# Nanobody mutations against an actinomycete acyl carrier protein

A loop alanine, flanked by leucines and surrounded by acidic residues, sits at the heart of this site on an acyl carrier protein from Actinomycetes. The binder is a 122-residue nanobody. All structures and binding outcomes here are computer predictions, and none has been measured.

Target sequence: MSTDMGTDVGTDVLKDIVGMLVDVVGEDFLLDLDVGLDTTFNEDLALESIEFVALAEKLQRRYGERVEFAAFIAGMDLDQIMRMTVGDLVRHVESRLRPAGL

Starting nanobody: QVQLQESGGGLVQAGGSLRLSCAASGTIFRIPIMGWYRQAPGKEREFVATIRSSGRTAYADSVKGRFTISRDNAKNTVYLQMNSLKPEDTAVYYCAVKAPLEPGSFFTTSYWGQGTQVTVSS

Structure prediction before any mutation:
Amino acid sequence: MSTDMGTDVGTDVLKDIVGMLVDVVGEDFLLDLDVGLDTTFNEDLALESIEFVALAEKLQRRYGERVEFAAFIAGMDLDQIMRMTVGDLVRHVESRLRPAGL
Amino acid sequence: QVQLQESGGGLVQAGGSLRLSCAASGTIFRIPIMGWYRQAPGKEREFVATIRSSGRTAYADSVKGRFTISRDNAKNTVYLQMNSLKPEDTAVYYCAVKAPLEPGSFFTTSYWGQGTQVTVSS
Repeated sequence: MSTDMGTDVGTDVLKDIVGMLVDVVGEDFLLDLDVGLDTTFNEDLALESIEFVALAEKLQRRYGERVEFAAFIAGMDLDQIMRMTVGDLVRHVESRLRPAGL
Repeated sequence: QVQLQESGGGLVQAGGSLRLSCAASGTIFRIPIMGWYRQAPGKEREFVATIRSSGRTAYADSVKGRFTISRDNAKNTVYLQMNSLKPEDTAVYYCAVKAPLEPGSFFTTSYWGQGTQVTVSS
């Protein structure tokens, strides 16, 4: 019914972000990990700072400056950061891609 | 800083077993991922096994069923039990972990051991 409209946008962004994450994790820690919306940054991905910067640069290149990943992180308290998921990032990106009034 | 010390390498006959250990020390807040990698002469370093703090494990296809990774979180130590060893398992085995740069940090960095030689003779 209504799931088609909601999942199309989320799925496209998710696929992009999963691709970026695979690209930045690096072969040295290439893990047999099925990345999805529930994947946590802290426990599952455990990104290094340079990998995080690379992800931020890929996000900016793909979606533009309006994503504002640094502001997204700055808006979280410690508890939220420690539980942050790929899904949280997907939803943030989706919110930044929608034009005003849509 | 985290320091890693591997032990347990050596020379073993094909079909034999070895158990590698790697103890992490220093300033340790948490270690989300611990693992083993290996590098044979003239080859690129390859993934062997990882274990997450949750206990979730992953293995390279070449070692599944023969190698078992485990960890003791109280000792900050990861183990690799290597059974049914083959000459192609000959390599330097490296312990690696991902751990925070500083206590409470969201970001991790990779720390690597010096490596331990495993030689499997026919």

Numbering runs sequentially along each chain and follows no antibody scheme. The central alanine is target Ala46, met by the nanobody's CDR1 and CDR3 loops. CDR3 also reaches the target's helical Phe52 and Ile81, while CDR2 and framework Phe47 cover target Leu31 to Leu33. Each mutant is made from the best design so far and compared with it. Mutated residues always belong to the nanobody.

1. S53R replaces a CDR2 serine that only grazes target Glu43. Predicted binding is essentially unchanged, and the mutation is not kept. Arginine could in principle pair with the glutamate, but it stays just as marginal and forms no salt bridge.

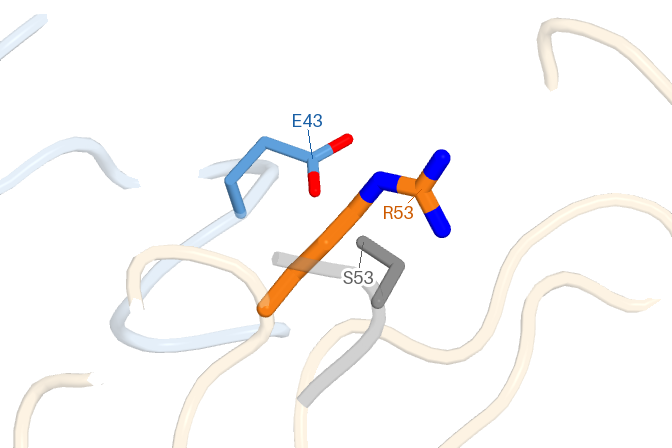
S53R beside target Glu43, with the old side chain in gray, the new one in orange and target residues in blue, as in all close-ups. In every panel, a dashed line is a polar contact in that particular model; a bond that most other predictions lack is treated as absent in the text.

2. R52Y and A58G both lie in CDR2. Arg52 rests against target Leu33 and Asp44 and hydrogen bonds to the Asp44 backbone, while Ala58 touches target Asp32. Predicted affinity falls, and both are dropped. The model finds no reliable placement for this mutant. Losing a positive hydrogen-bond donor on an acidic surface is a plausible cause, though the lost alanine methyl may also matter.

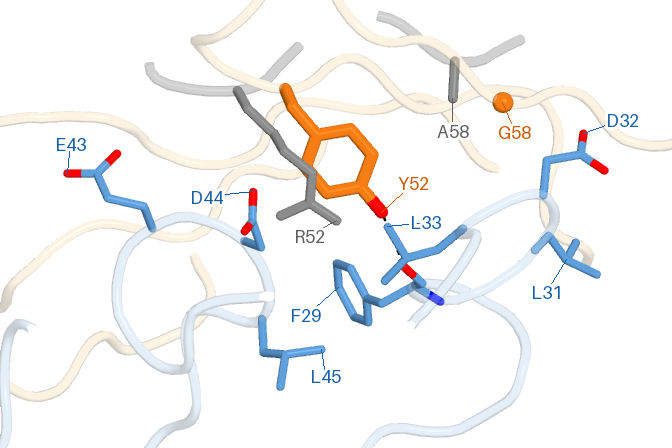
R52Y and A58G with target Phe29, Leu31 to Leu33 and Glu43 to Leu45.

3. R52H and S53I change the same arginine and the neighboring serine near target Glu43. The pair is predicted to destabilize the complex and is discarded. Again the binding mode is uncertain. Histidine is shorter than arginine and mostly neutral, so it may fail to reach the target backbone, but its effect cannot be separated from the isoleucine's.

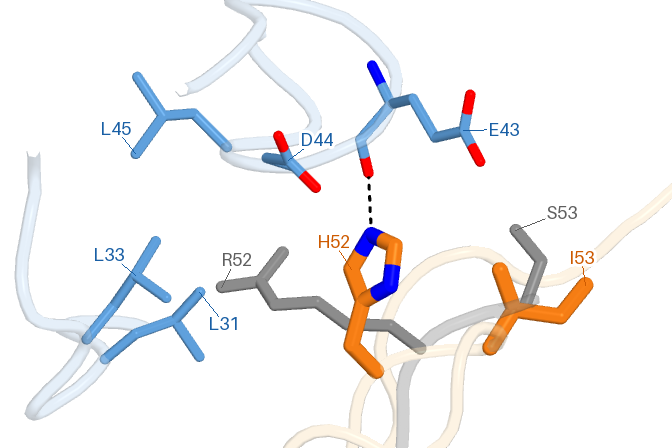
R52H and S53I with target Leu31, Leu33 and Glu43 to Leu45.

4. S54T alters a CDR2 serine with no lasting target contact, and T109H a CDR3 threonine that brushes target Glu48. Predicted affinity stays about level, so neither is carried forward. Thr54 remains out of contact and His109 peripheral. Nanobody Thr50 picks up packing against target Phe29, to no evident benefit.

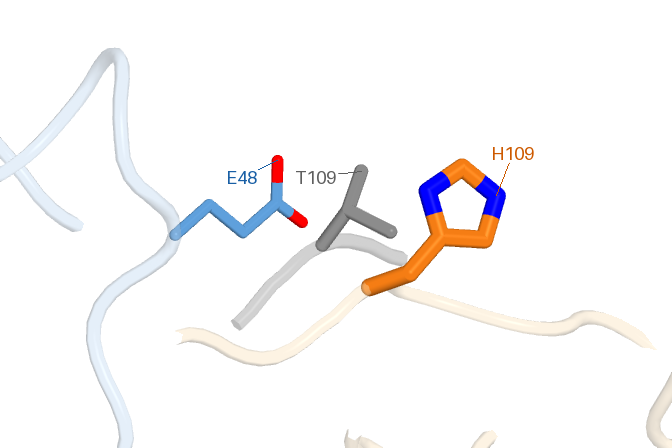
T109H beside target Glu48.

5. I33N, S53D and F107V span all three CDRs. Ile33 lies against target Ala46, Ser53 is near target Glu43, and Phe107 covers target Glu48, Ser49 and Phe52. Predicted binding is reduced, and the set is rejected. No dependable arrangement of the complex emerges. The mutant gives up hydrophobic surface and puts an acid near an acid, and either could be responsible.

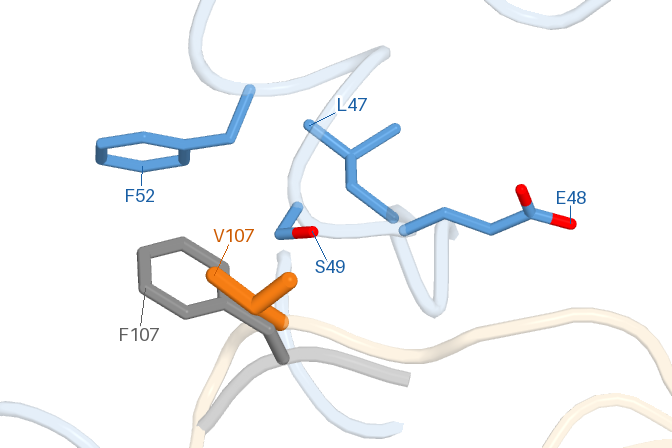
F107V, laid onto the earlier design's pose, with target Leu47, Glu48, Ser49 and Phe52.

6. P32F replaces a CDR1 proline that sits against target Ala46, and S54L replaces the CDR2 serine that makes no steady contact. Predicted affinity drops, leaving the starting design in place. The model cannot settle on a docking position. A phenyl ring may crowd the target loop, although the leucine is not ruled out.

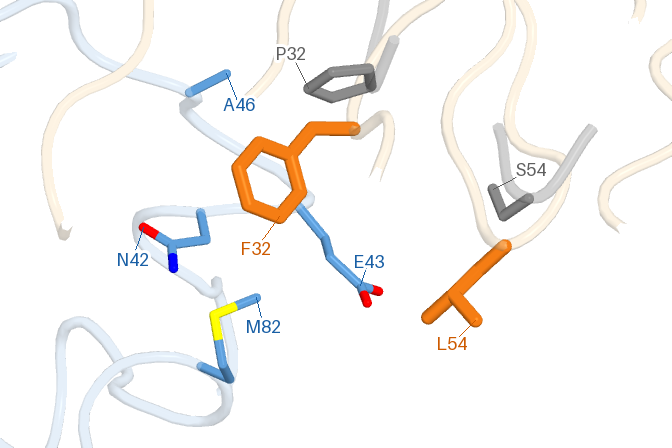
P32F and S54L with target Asn42, Glu43, Ala46 and Met82.

7. K98R and F106P are both in CDR3. Lys98 packs against target Phe29 and Ala46, hydrogen bonds to the Ala46 backbone and forms a salt bridge with target Glu51. Phe106 touches target Phe41, Phe52 and Ile81. Predicted binding is greatly improved, and this mutant becomes the best design so far. Arg98 keeps the hydrogen bond, the salt bridge and the Phe29 contact, and now lies against target Glu48, while Pro106 retains only Ile81. The broad guanidinium group may suit this acidic spot, and proline may stiffen the loop enough to offset lost packing. Neither is tested alone.

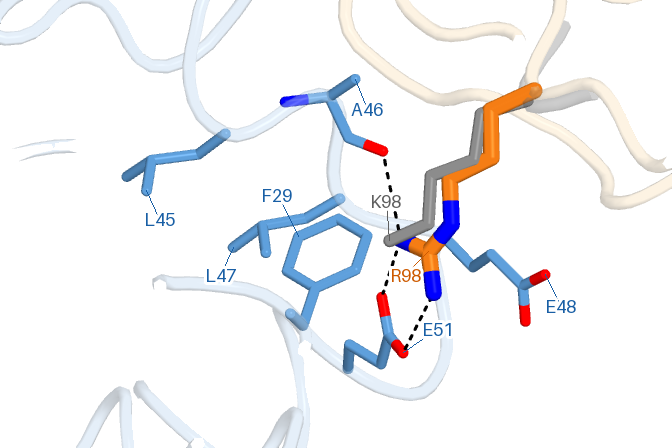
K98R with target Phe29, Leu45 to Glu48 and Glu51.

8. S53Y changes the CDR2 serine beside target Glu43, and G104M a CDR3 glycine that skims target Leu78 and Met82. Together they are predicted to destabilize the complex and are not kept. Tyr53 finds no steady partner, and Met104 only brushes target Leu78, Asp79 and Met82. Nanobody Arg30 also loses its hydrogen bonds to target Asn42, so the added bulk seems to disturb the interface without packing in return.

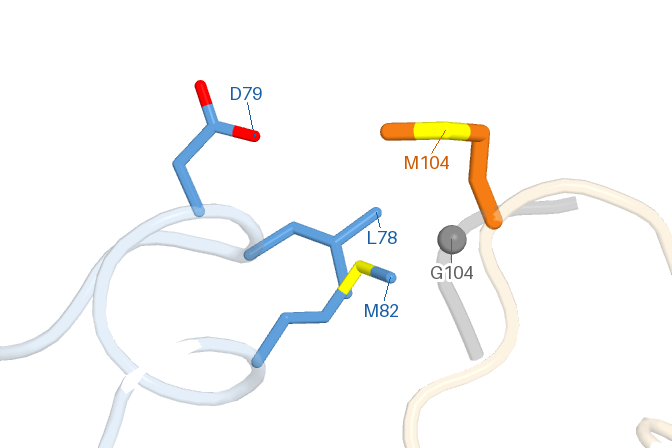
G104M with target Leu78, Asp79 and Met82.

9. R56L replaces a CDR2 arginine that, in the best design so far, lies on target Leu33 and hydrogen bonds to its backbone. Predicted affinity rises, and the mutation is carried forward. Leu56 keeps the packing without the hydrogen bond, and nanobody Arg52 stops packing on Leu33. This single change suggests that a nonpolar partner suits the target leucine better than a long charged one, despite the acidic surroundings.

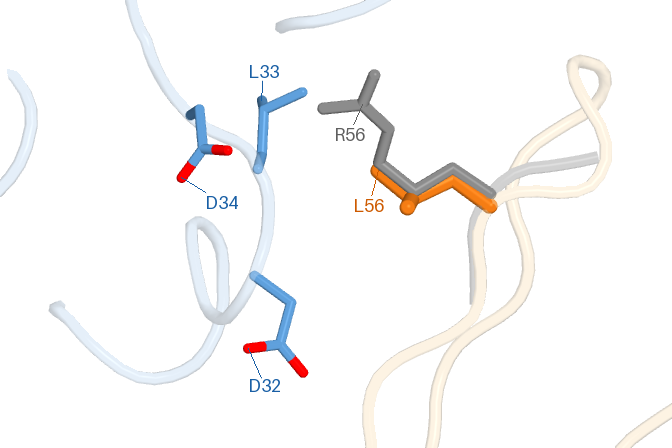
R56L with target Asp32, Leu33 and Asp34.

10. T57P changes a CDR2 threonine at the edge of target Asp32, and S105G a CDR3 serine in light contact with target Asn42 and Met82. Predicted binding is reduced, and both are set aside. The new residues stay marginal, but their neighbors shift. Nanobody Phe107 leaves target Ser49 and Phe52, and nanobody Thr108 loses its hydrogen bond to the target Ala46 backbone. New packing elsewhere, including nanobody Pro106 on target Leu78, does not compensate. Glycine may loosen CDR3, though the proline could contribute.

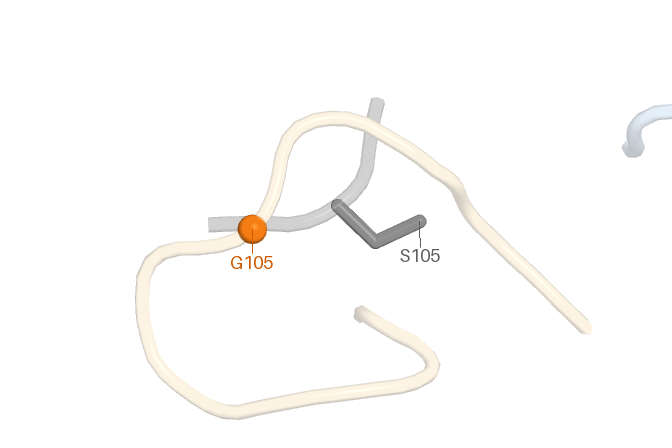
S105G, with no target residue close enough to be drawn.

11. R52H and L56H in CDR2 are combined with P106R in CDR3. Arg52 now hydrogen bonds to the backbones of target Phe29 and Asp44, Leu56 covers target Leu33, and Pro106 rests on target Ile81. Predicted affinity falls sharply, and none is kept. There is no trustworthy model of the contacts. The mutant removes the arginine anchor and puts polar groups against hydrophobic target residues, so several causes are possible.

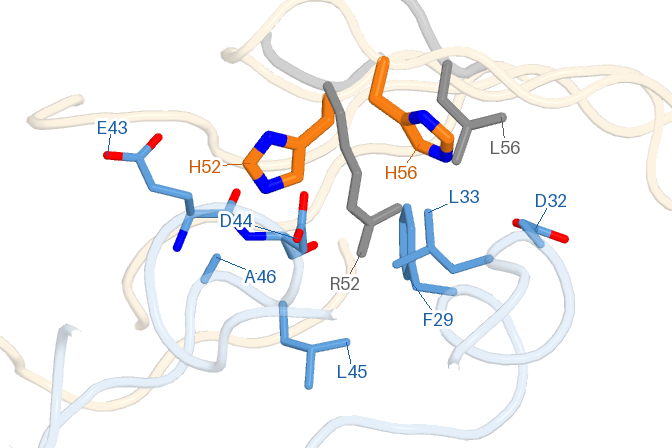
R52H and L56H with target Phe29, Asp32, Leu33 and Glu43 to Ala46.

12. R30S and P32N in CDR1 accompany T108G in CDR3. Arg30 hydrogen bonds to target Asn42 and forms a salt bridge with target Glu43. Pro32 and Thr108 both touch target Ala46, and Thr108 hydrogen bonds to the backbone there and at target Leu47. The set is predicted to destabilize the complex severely and is dropped. Ser30 loses contact, and Gly108 keeps only the main-chain bond to Leu47. Asn32 gains a hydrogen bond to the Asn42 backbone, and contacts with target Asp28 rearrange. Stripping the side chains at 30 and 108 is the likeliest cost.

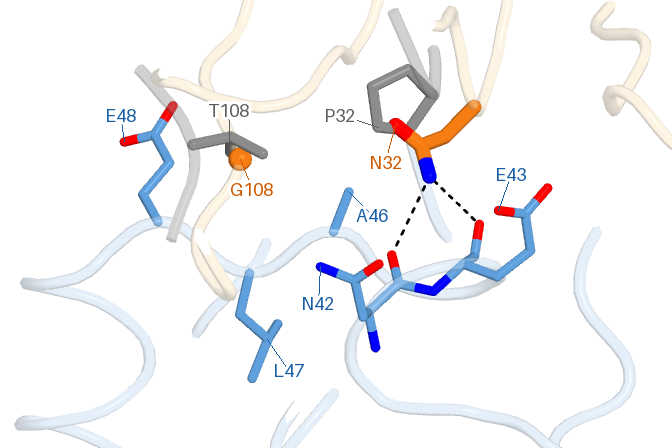
T108G and P32N with target Asn42, Glu43 and Ala46 to Glu48.

13. F107I and T108F alter adjacent CDR3 residues. Phe107 spans target Glu48, Ser49 and Phe52, and Thr108 grips target Ala46 and Leu47. Predicted binding holds roughly steady, and the pair is not adopted. Ile107 still reaches Ser49 and Phe52. Phe108 keeps the main-chain bond to Leu47 and packs against target Asn42 and Ala46, while nanobody Pro32 and Ile33 lose Ala46. The new packing appears to balance what is lost.

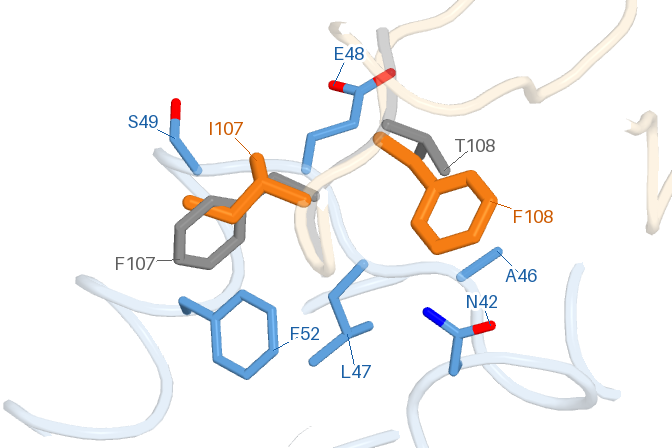
T108F and F107I with target Asn42, Ala46 to Ser49 and Phe52.

14. P32N and T108N replace the CDR1 proline on target Ala46 and the CDR3 threonine bound to target Ala46 and Leu47. The pair is predicted to stabilize the complex, giving a new best design so far. Both asparagines hydrogen bond to the backbone of target Asn42, which nanobody Arg30 releases. Asn32 also lies against target Glu43, and Asn108 keeps the Ala46 packing and the main-chain bond to Leu47. Nanobody Ser105 gains a backbone hydrogen bond to Asn42, and nanobody Pro106 reaches target Leu78. This polar network probably explains the gain, and suggests that P32N was not the main problem in mutant 12.

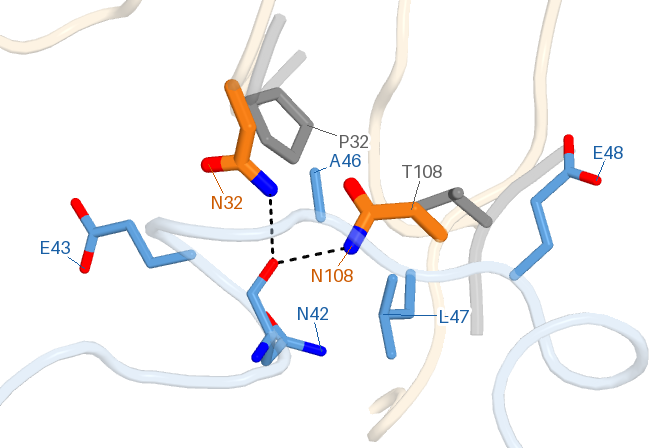
T108N and P32N with target Asn42, Glu43 and Ala46 to Glu48.

15. I33R replaces the CDR1 isoleucine against target Phe29 and Ala46, and P100L a CDR3 proline that just reaches target Asn42. Predicted binding is about the same, so both are left out. Arg33 keeps Phe29 but loses Ala46 and forms no salt bridge, while Leu100 packs against Asn42. A loss and a gain may cancel, or both may matter little.

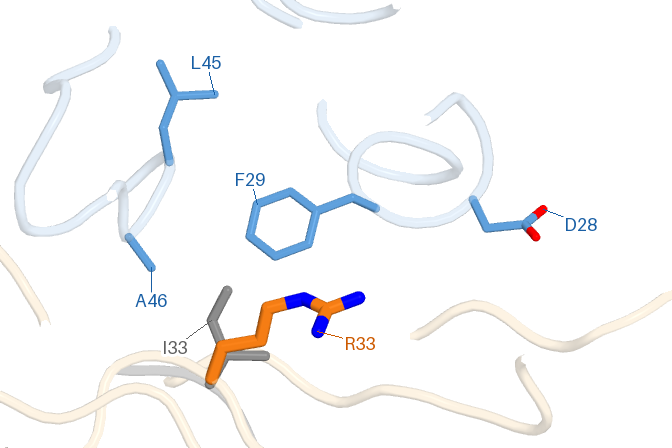
I33R with target Asp28, Phe29, Leu45 and Ala46.

16. N108Y changes the CDR3 asparagine that touches target Ala46 and hydrogen bonds to the backbones of target Asn42 and Leu47. Predicted affinity falls steeply, and Asn108 stays. Tyr108 keeps those contacts and adds more, but nanobody Asn32 shifts its hydrogen bonding from Asn42 to target Glu43, and nanobody Ser105 loses its bond to Asn42. The ring seems to disrupt the surrounding network. Size alone is a poor explanation, since phenylalanine was tolerated in mutant 13, before that network formed.

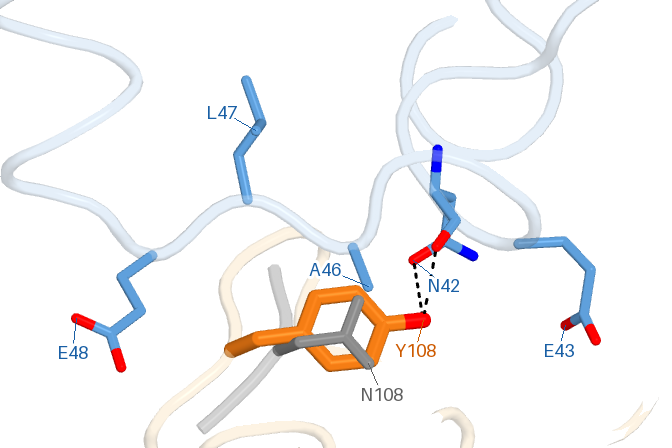
N108Y with target Asn42, Glu43 and Ala46 to Glu48.

17. P100L, L101V and G104L all fall in CDR3. Pro100 grazes target Asn42, Leu101 has no steady partner, and Gly104 is barely within reach of target Met82. Predicted binding is improved, and all three are carried forward. Leu100 packs against Asn42 and Leu104 against Met82, while Val101 stays out of contact. Firmer packing at the rim is the likely reason. P100L brought no net gain in mutant 15, and Met104 never packed closely in mutant 8, which points to Leu104 without isolating it.

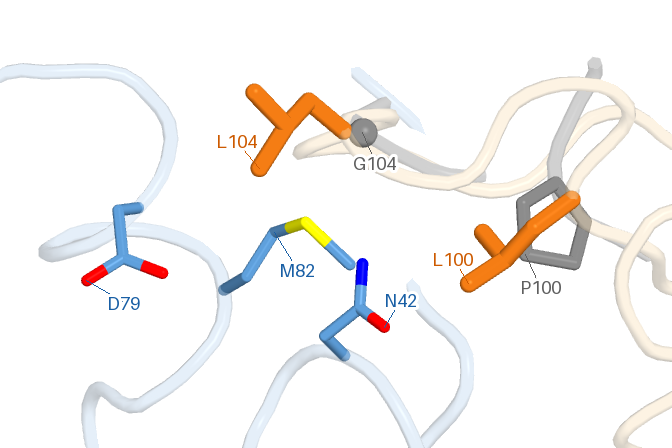
G104L and P100L with target Asn42, Asp79 and Met82.

18. R52F in CDR2 comes with S105L and F107R in CDR3. Arg52 hydrogen bonds to the backbones of target Phe29 and Asp44, the Ser105 backbone bonds to target Asn42, and Phe107 covers target Glu48, Ser49 and Phe52. Predicted binding is greatly reduced, and the mutations are discarded. The model gives no convincing complex. Phenylalanine cannot supply the arginine's hydrogen bonds, and a charge at 107 may sit poorly against Phe52, but the effects cannot be separated.

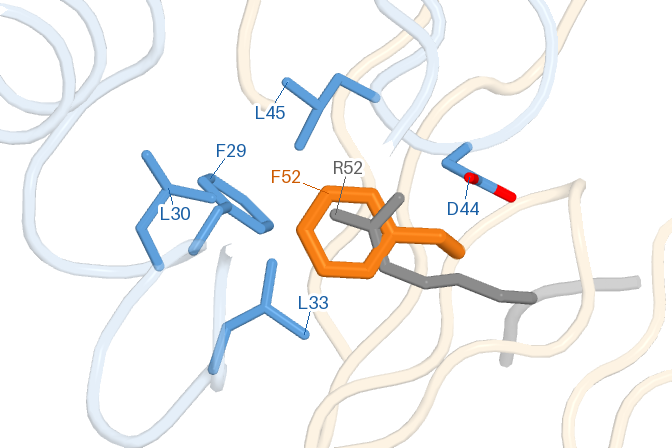
R52F with target Phe29, Leu30, Leu33, Asp44 and Leu45.

The best design overall is mutant 17, which carries P32N, R56L, K98R, P100L, L101V, G104L, F106P and T108N. Its predicted binding is far stronger than that of the starting nanobody, and its interface is modelled with confidence.

Final nanobody: QVQLQESGGGLVQAGGSLRLSCAASGTIFRINIMGWYRQAPGKEREFVATIRSSGLTAYADSVKGRFTISRDNAKNTVYLQMNSLKPEDTAVYYCAVRALVEPLSPFNTSYWGQGTQVTVSS

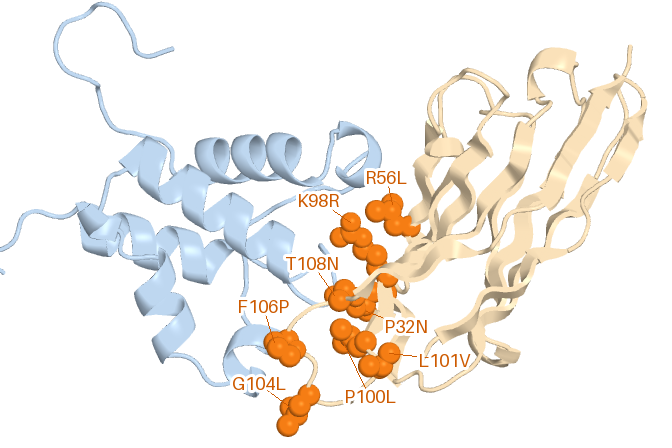
The whole final complex, with the target in pale blue, the nanobody in pale orange and side chains that differ from the start as orange spheres.

The predictions favor a binder that hydrogen bonds to the target's exposed loop backbone. Nanobody Arg98 binds there at target Ala46 and pairs with target Glu51, while nanobody Arg52 binds at target Phe29 and Asp44. Every mutant lacking Arg52 fares worse, although each carries other changes too. Around target Asn42, the favored partners are compact asparagines at nanobody positions 32 and 108, supported by Arg30 and the CDR3 backbone. Nanobody Asn108 and Ser110 also tie CDR3 to target Leu47 and Glu48.

Around this polar center, the predictions favor nonpolar side chains: nanobody Leu56 on target Leu33, Ile33 and Phe47 on the target's Phe29 and Leu31, Phe107 on target Phe52, and Pro106 and Leu104 on target Leu78, Ile81 and Met82. They argue against tyrosine at 108 beside Asn32, and less directly against glycine at 105 or 108 and against trimming Arg30. Positive charge is not favored everywhere on this acidic target, since arginine adds nothing at 53 and leucine is predicted to outperform it at 56.